Researcher: The target is a predicted cysteine synthase from Clostridium kluyveri, possibly one domain of it.
Target sequence: MIEDVEEKGLINKDTVIIEPISGNTGIGLAFVAAAKRYHIIITMPESMSDERKKPLKALNVELILTPAKDGMKGAIRRAEELSFQIENSFQPQQ
Starting nanobody, with residues numbered sequentially along the chain: QVQLVESGGGVVQAGGSLRLSCAASGSRVIRIELAWYRQAPGNVRRLVAAINAGDGSTNYEDSVRGRFTISRDNAENTVSLQMNSLKPEDTAIYYCNVEYRRLFETEPYDSWGQGTQVTVSS

A model of the two together, with the target as the first chain:
Amino acid sequence: MIEDVEEKGLINKDTVIIEPISGNTGIGLAFVAAAKRYHIIITMPESMSDERKKPLKALNVELILTPAKDGMKGAIRRAEELSFQIENSFQPQQ
Amino acid sequence: QVQLVESGGGVVQAGGSLRLSCAASGSRVIRIELAWYRQAPGNVRRLVAAINAGDGSTNYEDSVRGRFTISRDNAENTVSLQMNSLKPEDTAIYYCNVEYRRLFETEPYDSWGQGTQVTVSS
């Protein structure tokens, strides 16, 4: 995914990647993005288990927790809001 | 750091209109709130209008509600203030303000423009 988006010219070294996590797929994206030295923000509900949070905190990514009551829709909404708050951002699932 | 460039001030007759614009650029920051403030001679700087950078919700000083409109353009990273039905009491220096934070930080910062004069003659 990251390499494909790079080839299409959709991101550059200054781009902030924004990804709401819905499971283990987002953790894999965070590993690849961190290894390639991209800046990445992960949004996720605060109710997610510590086992999902720990790998992300060990990476140099910014983790934004959203209210548990809003579930995954809350994490998605926060990612969309962040895309308006940050110059030069990219959401891979868009 | 967020850099601000203001434009659009000037002299206008009462009842007229002006549009202020502020280009707010900065890499690797999360914008929280964009706002216009004004300062009349001998007074403190006061909020005129604000817009939330995330959800787009707005807030206005009572005296300008219904006459002024704050808006943003995400593609150009600008915030604008459309000022209609201008009154002599709207005469002031108008300042653009951006509240933001940096990636990986929680502490907010403010950046201010240099100000643009708006003068409304009767």
Every structure and effect discussed here is what a prediction model expects, not a measurement, and real binding may differ.

Researcher: Start with D55S, a swap in CDR2. How does that variant rank against the starting design?

Modeller: About the same, so the starting design remains the baseline. D55 sits near E81 on a target helix, and both are negatively charged. S55 removes that like charge but gains almost no contact with E81 itself. R72, in the binder's framework, now rests against the target's F84. Perhaps the two charges were never close enough to cost much.

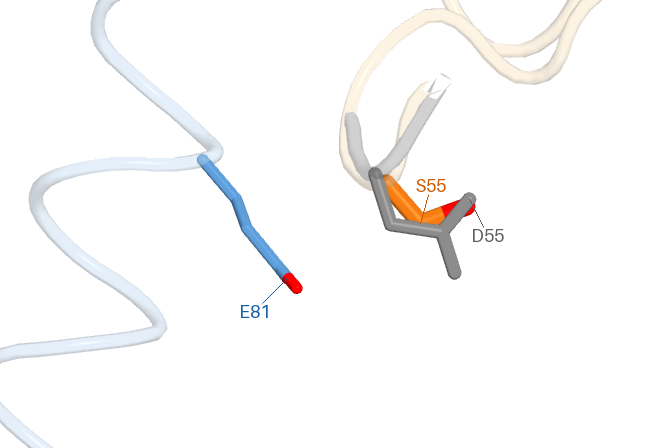
Close-up of D55S beside the target's E81, with the old side chain gray, the new one orange and the target's residues blue. In every panel, a dashed line is a polar contact in that particular model; only those that persist from model to model count as bonds in the text.

Researcher: Next, R31N in CDR1, on the same baseline.

Modeller: This variant ranks far worse, and the baseline stands. In the baseline, R31 does two jobs: its backbone H-bonds to the target's Q85, and its side chain forms a salt bridge with E87. With N31 the model no longer settles on a way to dock the binder, so there are no new contacts to read. A likely reason is that asparagine is shorter and uncharged, so it can't replace the salt bridge.

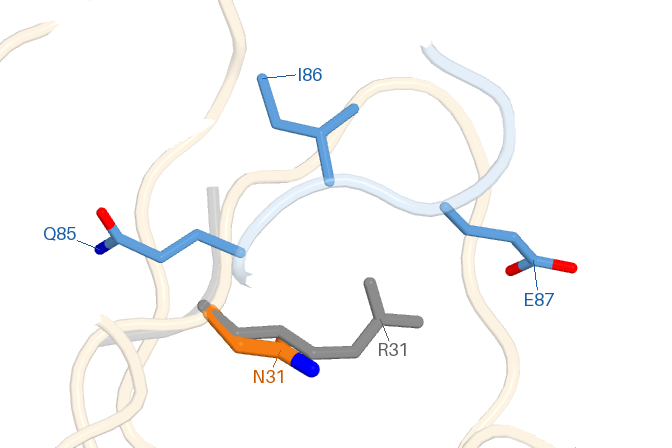
Close-up of R31N, laid onto the earlier design's pose, with the target's Q85, I86 and E87.

Researcher: What about G26I, also in CDR1?

Modeller: It ranks about the same, and the baseline is unchanged. G26 reaches the target's E87 through its backbone, and I26 keeps that H-bond. The neighbouring S25 adds an H-bond to E87 as well. Since the contact at 26 comes from the backbone, the side chain probably matters less here, at least for this swap.

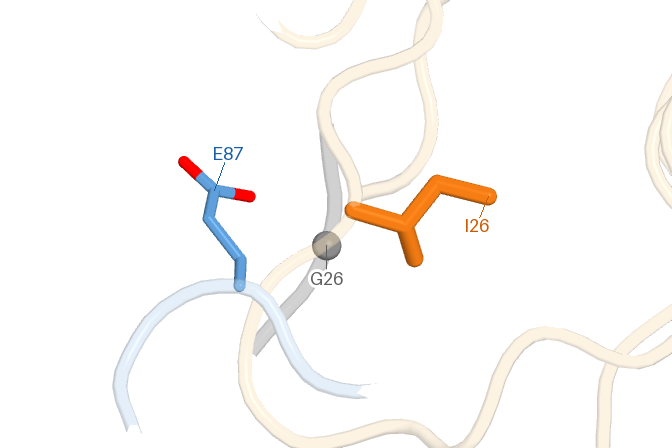
Close-up of G26I beside the target's E87.

Researcher: Now a double variant in CDR1: S27L with I30V.

Modeller: Far worse, so neither swap is carried forward. In the baseline, S27 only grazes the target's E87, while I30 nestles against L82, Q85 and I86. The variant has no reliable docked pose, which leaves its own contacts unknown. L27 would put a bulky, greasy side chain near an acidic residue, and V30 is slightly smaller than isoleucine. Either could hurt, and this variant can't separate them.

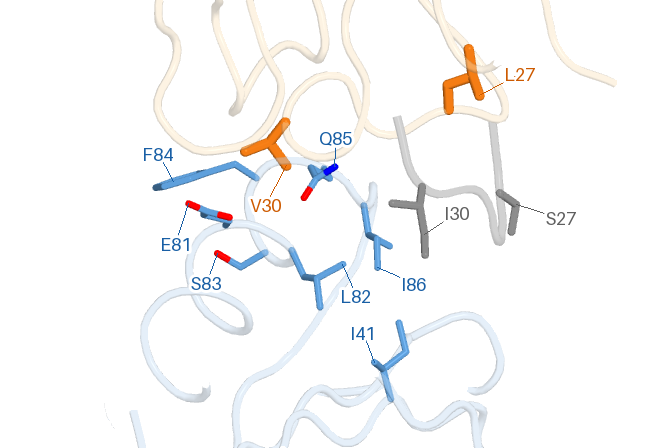
Close-up of S27L and I30V, laid onto the earlier design's pose, with target residues including E81, L82, Q85 and I86.

Researcher: Another pair, this time in CDR2: G54D with D55N.

Modeller: This pair also ranks far worse, and the baseline holds. G54 lies at the edge of the target's E81, F84 and Q85, with D55 close to E81. Once both are swapped, the model can't place the binder with any certainty. The pair moves a negative charge from 55 to 54, and D54 may be repelled by E81. Losing the charge at 55 looks a less likely culprit, because D55S changed little, but N55 was not tried alone.

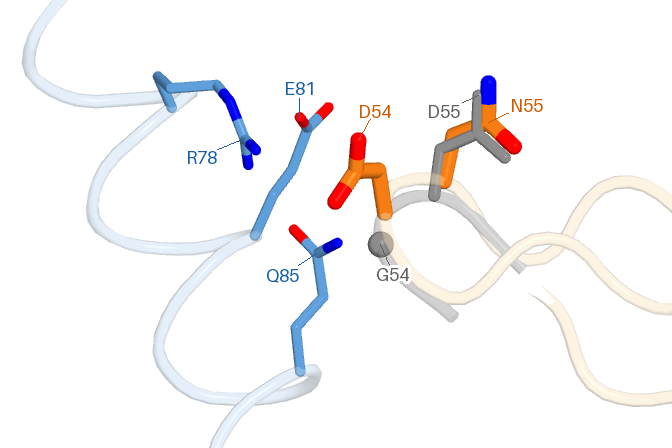
Close-up of G54D and D55N, laid onto the earlier design's pose, with the target's R78, E81 and Q85.

Researcher: Moving to CDR3, how does R101G do?

Modeller: It ranks worse, though not drastically, and is not kept. R101 forms a salt bridge with E62 on a target strand. G101 has no side chain to do that and holds no steady contact with the target. I30, over in CDR1, also loses its touch with L82. The missing charge pair is the simplest explanation.

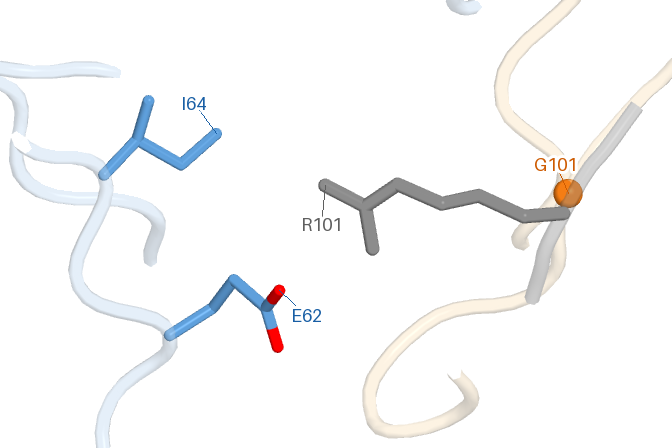
Close-up of R101G, with the target's E62 and I64.

Researcher: Back to position 31 in CDR1, with R31F.

Modeller: Far worse again, with the baseline untouched. The swap trades the arginine that pairs with the target's E87 for a large aromatic side chain, and the predicted docking falls apart. Phenylalanine has bulk but no charge, so size alone doesn't seem to satisfy this spot.

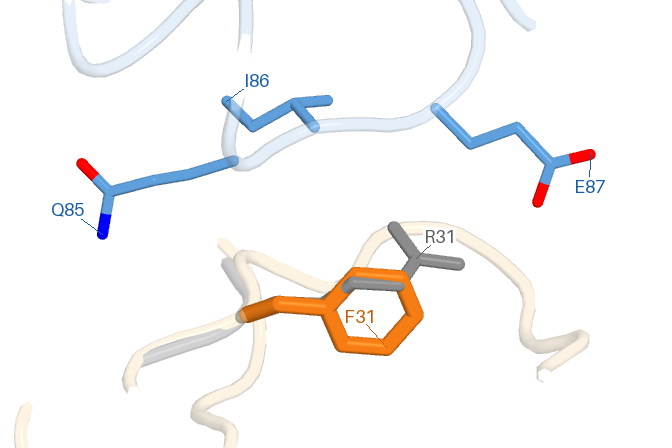
Close-up of R31F, laid onto the earlier design's pose, with the target's Q85, I86 and E87.

Researcher: And F104M, in CDR3?

Modeller: That one ranks better and becomes the new baseline. F104 lies against the target's N60, V61 and E62, and its backbone H-bonds to E62. M104 keeps all of this. The only listed difference is elsewhere: D55 is no longer close to E81. The contacts therefore don't really explain the gain, though methionine is also nonpolar and more flexible, which may let it fit as well or better.

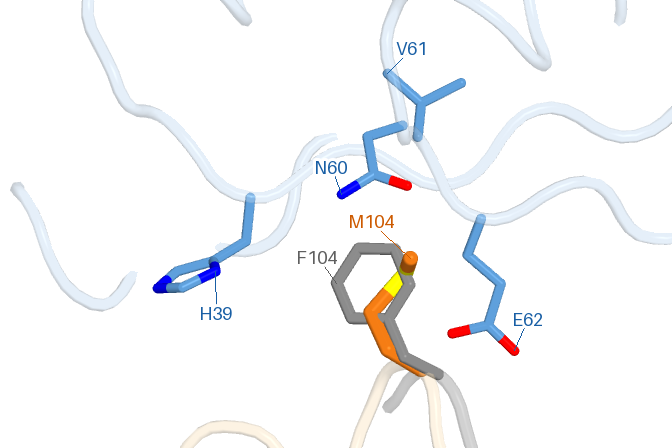
Close-up of F104M, with the target's H39, N60, V61 and E62.

Researcher: With M104 in place, what does L103R do next door?

Modeller: It ranks far worse, so L103 stays in the baseline. That leucine sits against V16 and I41, both on target strands, and H39 in a loop. With R103, no dependable pose emerges. Arginine would bring a positive charge into a largely greasy patch, which is a plausible reason for the failure.

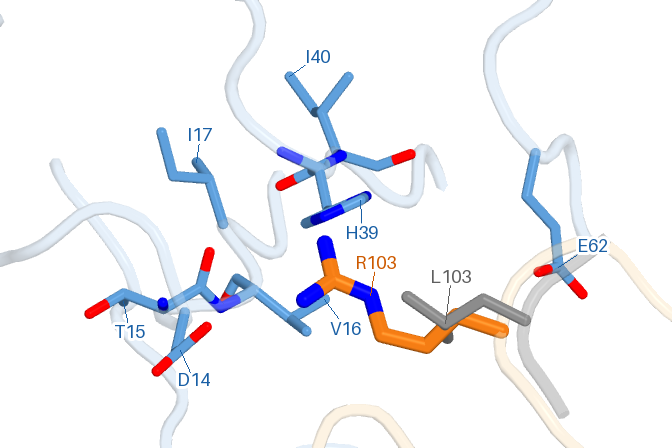
Close-up of L103R, laid onto the earlier design's pose, with target residues including V16, H39 and E62.

Researcher: Does R31H in CDR1 fare differently from the earlier swaps there?

Modeller: No, it ranks far worse too, and R31 is retained. In the current baseline, the R31 side chain H-bonds to the backbone of the target's F84 and Q85, while its own backbone H-bonds to Q85. The salt bridge with E87 is no longer listed. With H31, the binder has no clear docked position. Histidine is shorter than arginine and often uncharged, so it may supply neither the reach nor the charge.

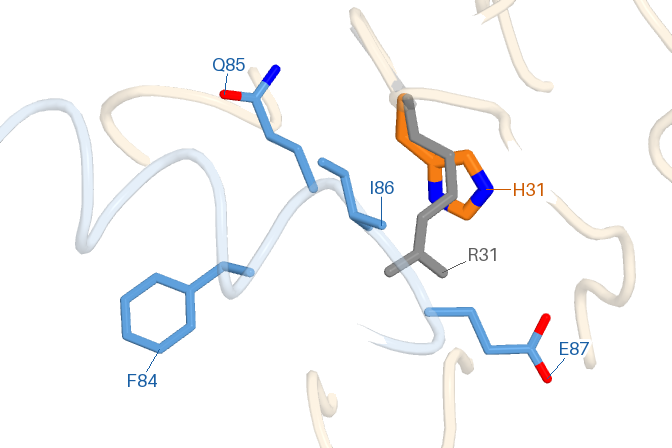
Close-up of R31H, laid onto the earlier design's pose, with the target's F84, Q85, I86 and E87.

Researcher: Try S27A, then, a small swap in CDR1.

Modeller: There is no real change in rank, and the baseline keeps S27. The serine has only a marginal contact with the target's E87, and the alanine has the same. The serine's hydroxyl group seems to contribute little here.

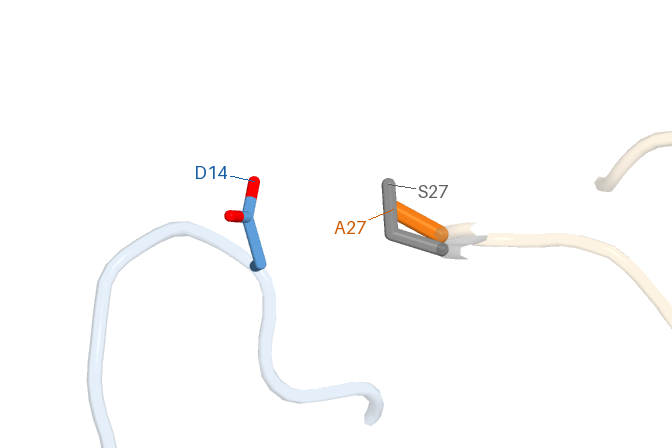
Close-up of S27A, with the target's D14.

Researcher: Now R31K in CDR1 together with G54A in CDR2.

Modeller: This variant ranks better, and both swaps enter the baseline. K31 keeps the backbone H-bonds to the target's Q85 but gives up the arginine side chain's H-bonds to the backbone of F84 and Q85. A54 now rests against E81 and Q85, where G54 made only marginal contact. N77, in the framework, gains an H-bond to E87. Alanine's small added surface may help, and lysine keeps a positive charge at 31, but the gain can't be assigned to either swap.

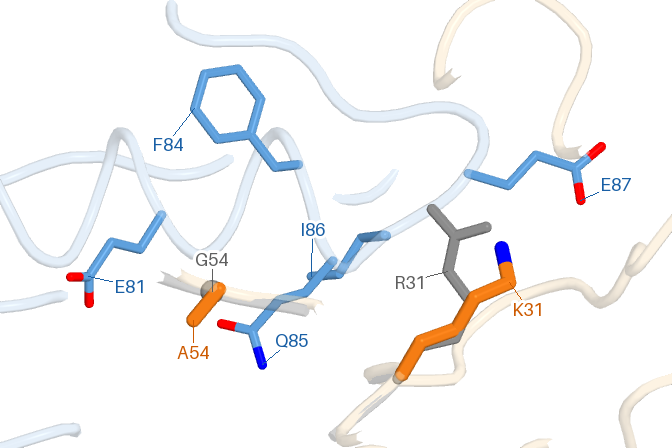
Close-up of R31K and G54A, with the target's E81, F84, Q85, I86 and E87.

Researcher: On that baseline, what about R28H with K31L, both in CDR1?

Modeller: Far worse, and both swaps are dropped. R28 has a salt bridge with the target's D14, an H-bond to H39 and close contact with H39's side chain. K31 holds Q85 through its backbone. None of these can be traced in the variant, because its predicted pose is unreliable. L31 removes the positive charge at 31, as N, F and H did, which makes it a suspect, but R28H may share the blame.

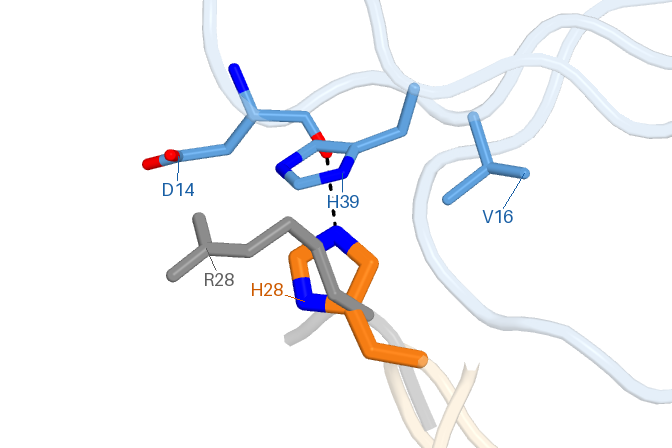
Close-up of the R28H swap, with the target's D14, V16 and H39.

Researcher: Next, G26R with R28Y, again in CDR1.

Modeller: The pair ranks worse, and the baseline is unchanged. R26 gains a salt bridge with the target's E87 but loses the backbone H-bond that G26 made to it. Y28 replaces the salt bridge to D14 with an H-bond and still lies against D14 and H39. On paper that is a fair exchange, so the contacts don't explain the drop or show which swap causes it.

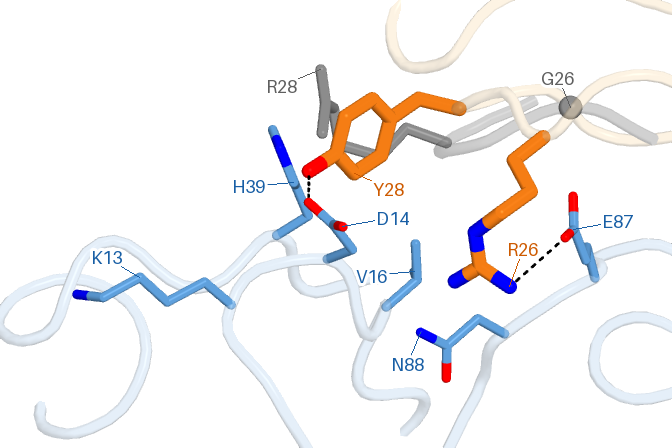
Close-up of G26R and R28Y, with target residues including D14, H39 and E87.

Researcher: And R28L by itself?

Modeller: It ranks better and becomes the baseline. L28 loses the salt bridge with D14 and the H-bond to H39, yet stays snug against both target residues. One possible reason is that leucine is easier to bury than a charged arginine, so contact alone is enough here.

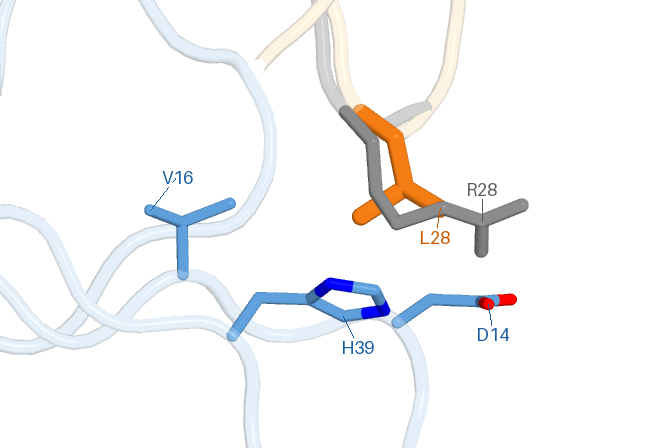
Close-up of R28L, with the target's D14, V16 and H39.

Researcher: Last question on single positions: I30Y, in CDR1.

Modeller: It ranks far worse, and I30 stays. Y30 still touches the target's L82, Q85 and I86, just as I30 does. The losses are elsewhere: L28 no longer meets D14, and L103 no longer meets H39. Tyrosine is larger and more polar, so it may disturb its neighbours while keeping its own contacts.

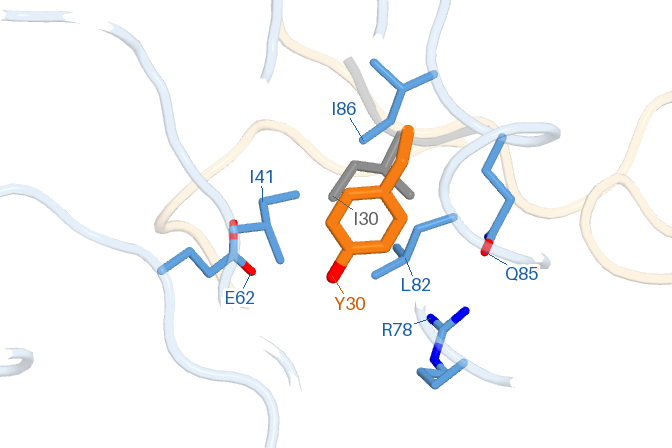
Close-up of I30Y, with target residues including L82, Q85 and I86.

Researcher: Which design finishes on top?

Modeller: The R28L variant, which carries R28L, R31K, G54A and F104M. It ranks far better than the starting design, and its interface is predicted with confidence.
Final design: QVQLVESGGGVVQAGGSLRLSCAASGSLVIKIELAWYRQAPGNVRRLVAAINAADGSTNYEDSVRGRFTISRDNAENTVSLQMNSLKPEDTAIYYCNVEYRRLMETEPYDSWGQGTQVTVSS

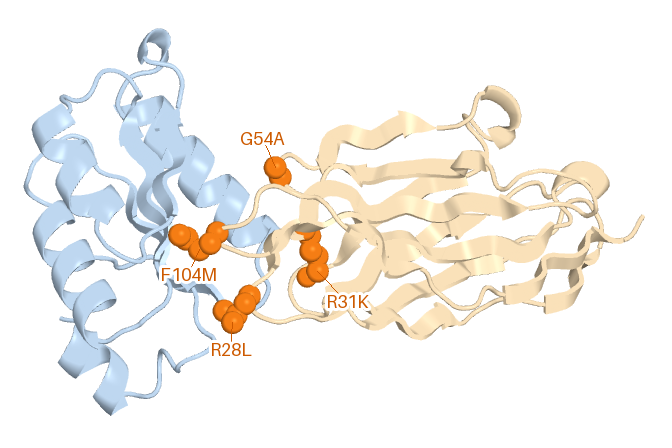
The whole final complex, target pale blue and binder pale orange, with the side chains that differ from the start as orange spheres.

Researcher: So what does this target want from a binder?

Modeller: The predictions favor greasy side chains at three positions. I30 meets the target's L82, Q85 and I86, and tyrosine there ranks far worse. L103 covers V16 and H39, where arginine fails. At 104, methionine ranks above phenylalanine against V61 and E62.

Charge matters at two more. Position 31 favors a long, positive side chain: arginine and lysine both hold up, though lysine was tried only alongside G54A. Asparagine, phenylalanine and histidine each rank far worse, as does leucine paired with R28H. R101 is best kept for its salt bridge with E62, since glycine ranks worse.

Position 28 favors leucine over arginine, while histidine and tyrosine were tried only in losing pairs. At 54, alanine appears in a winning pair and aspartate in a losing one, so a small, uncharged residue is the safer choice near E81. Positions 26, 27 and 55 tolerate G26I, S27A and D55S, but none of these improves the rank.

Above all, the predictions advise against losing the positive charge at 31, placing a charge at 103 or enlarging 30. Adding negative charge near the target's acidic E62, E81 and E87 also looks risky, though only the G54D pair hints at it.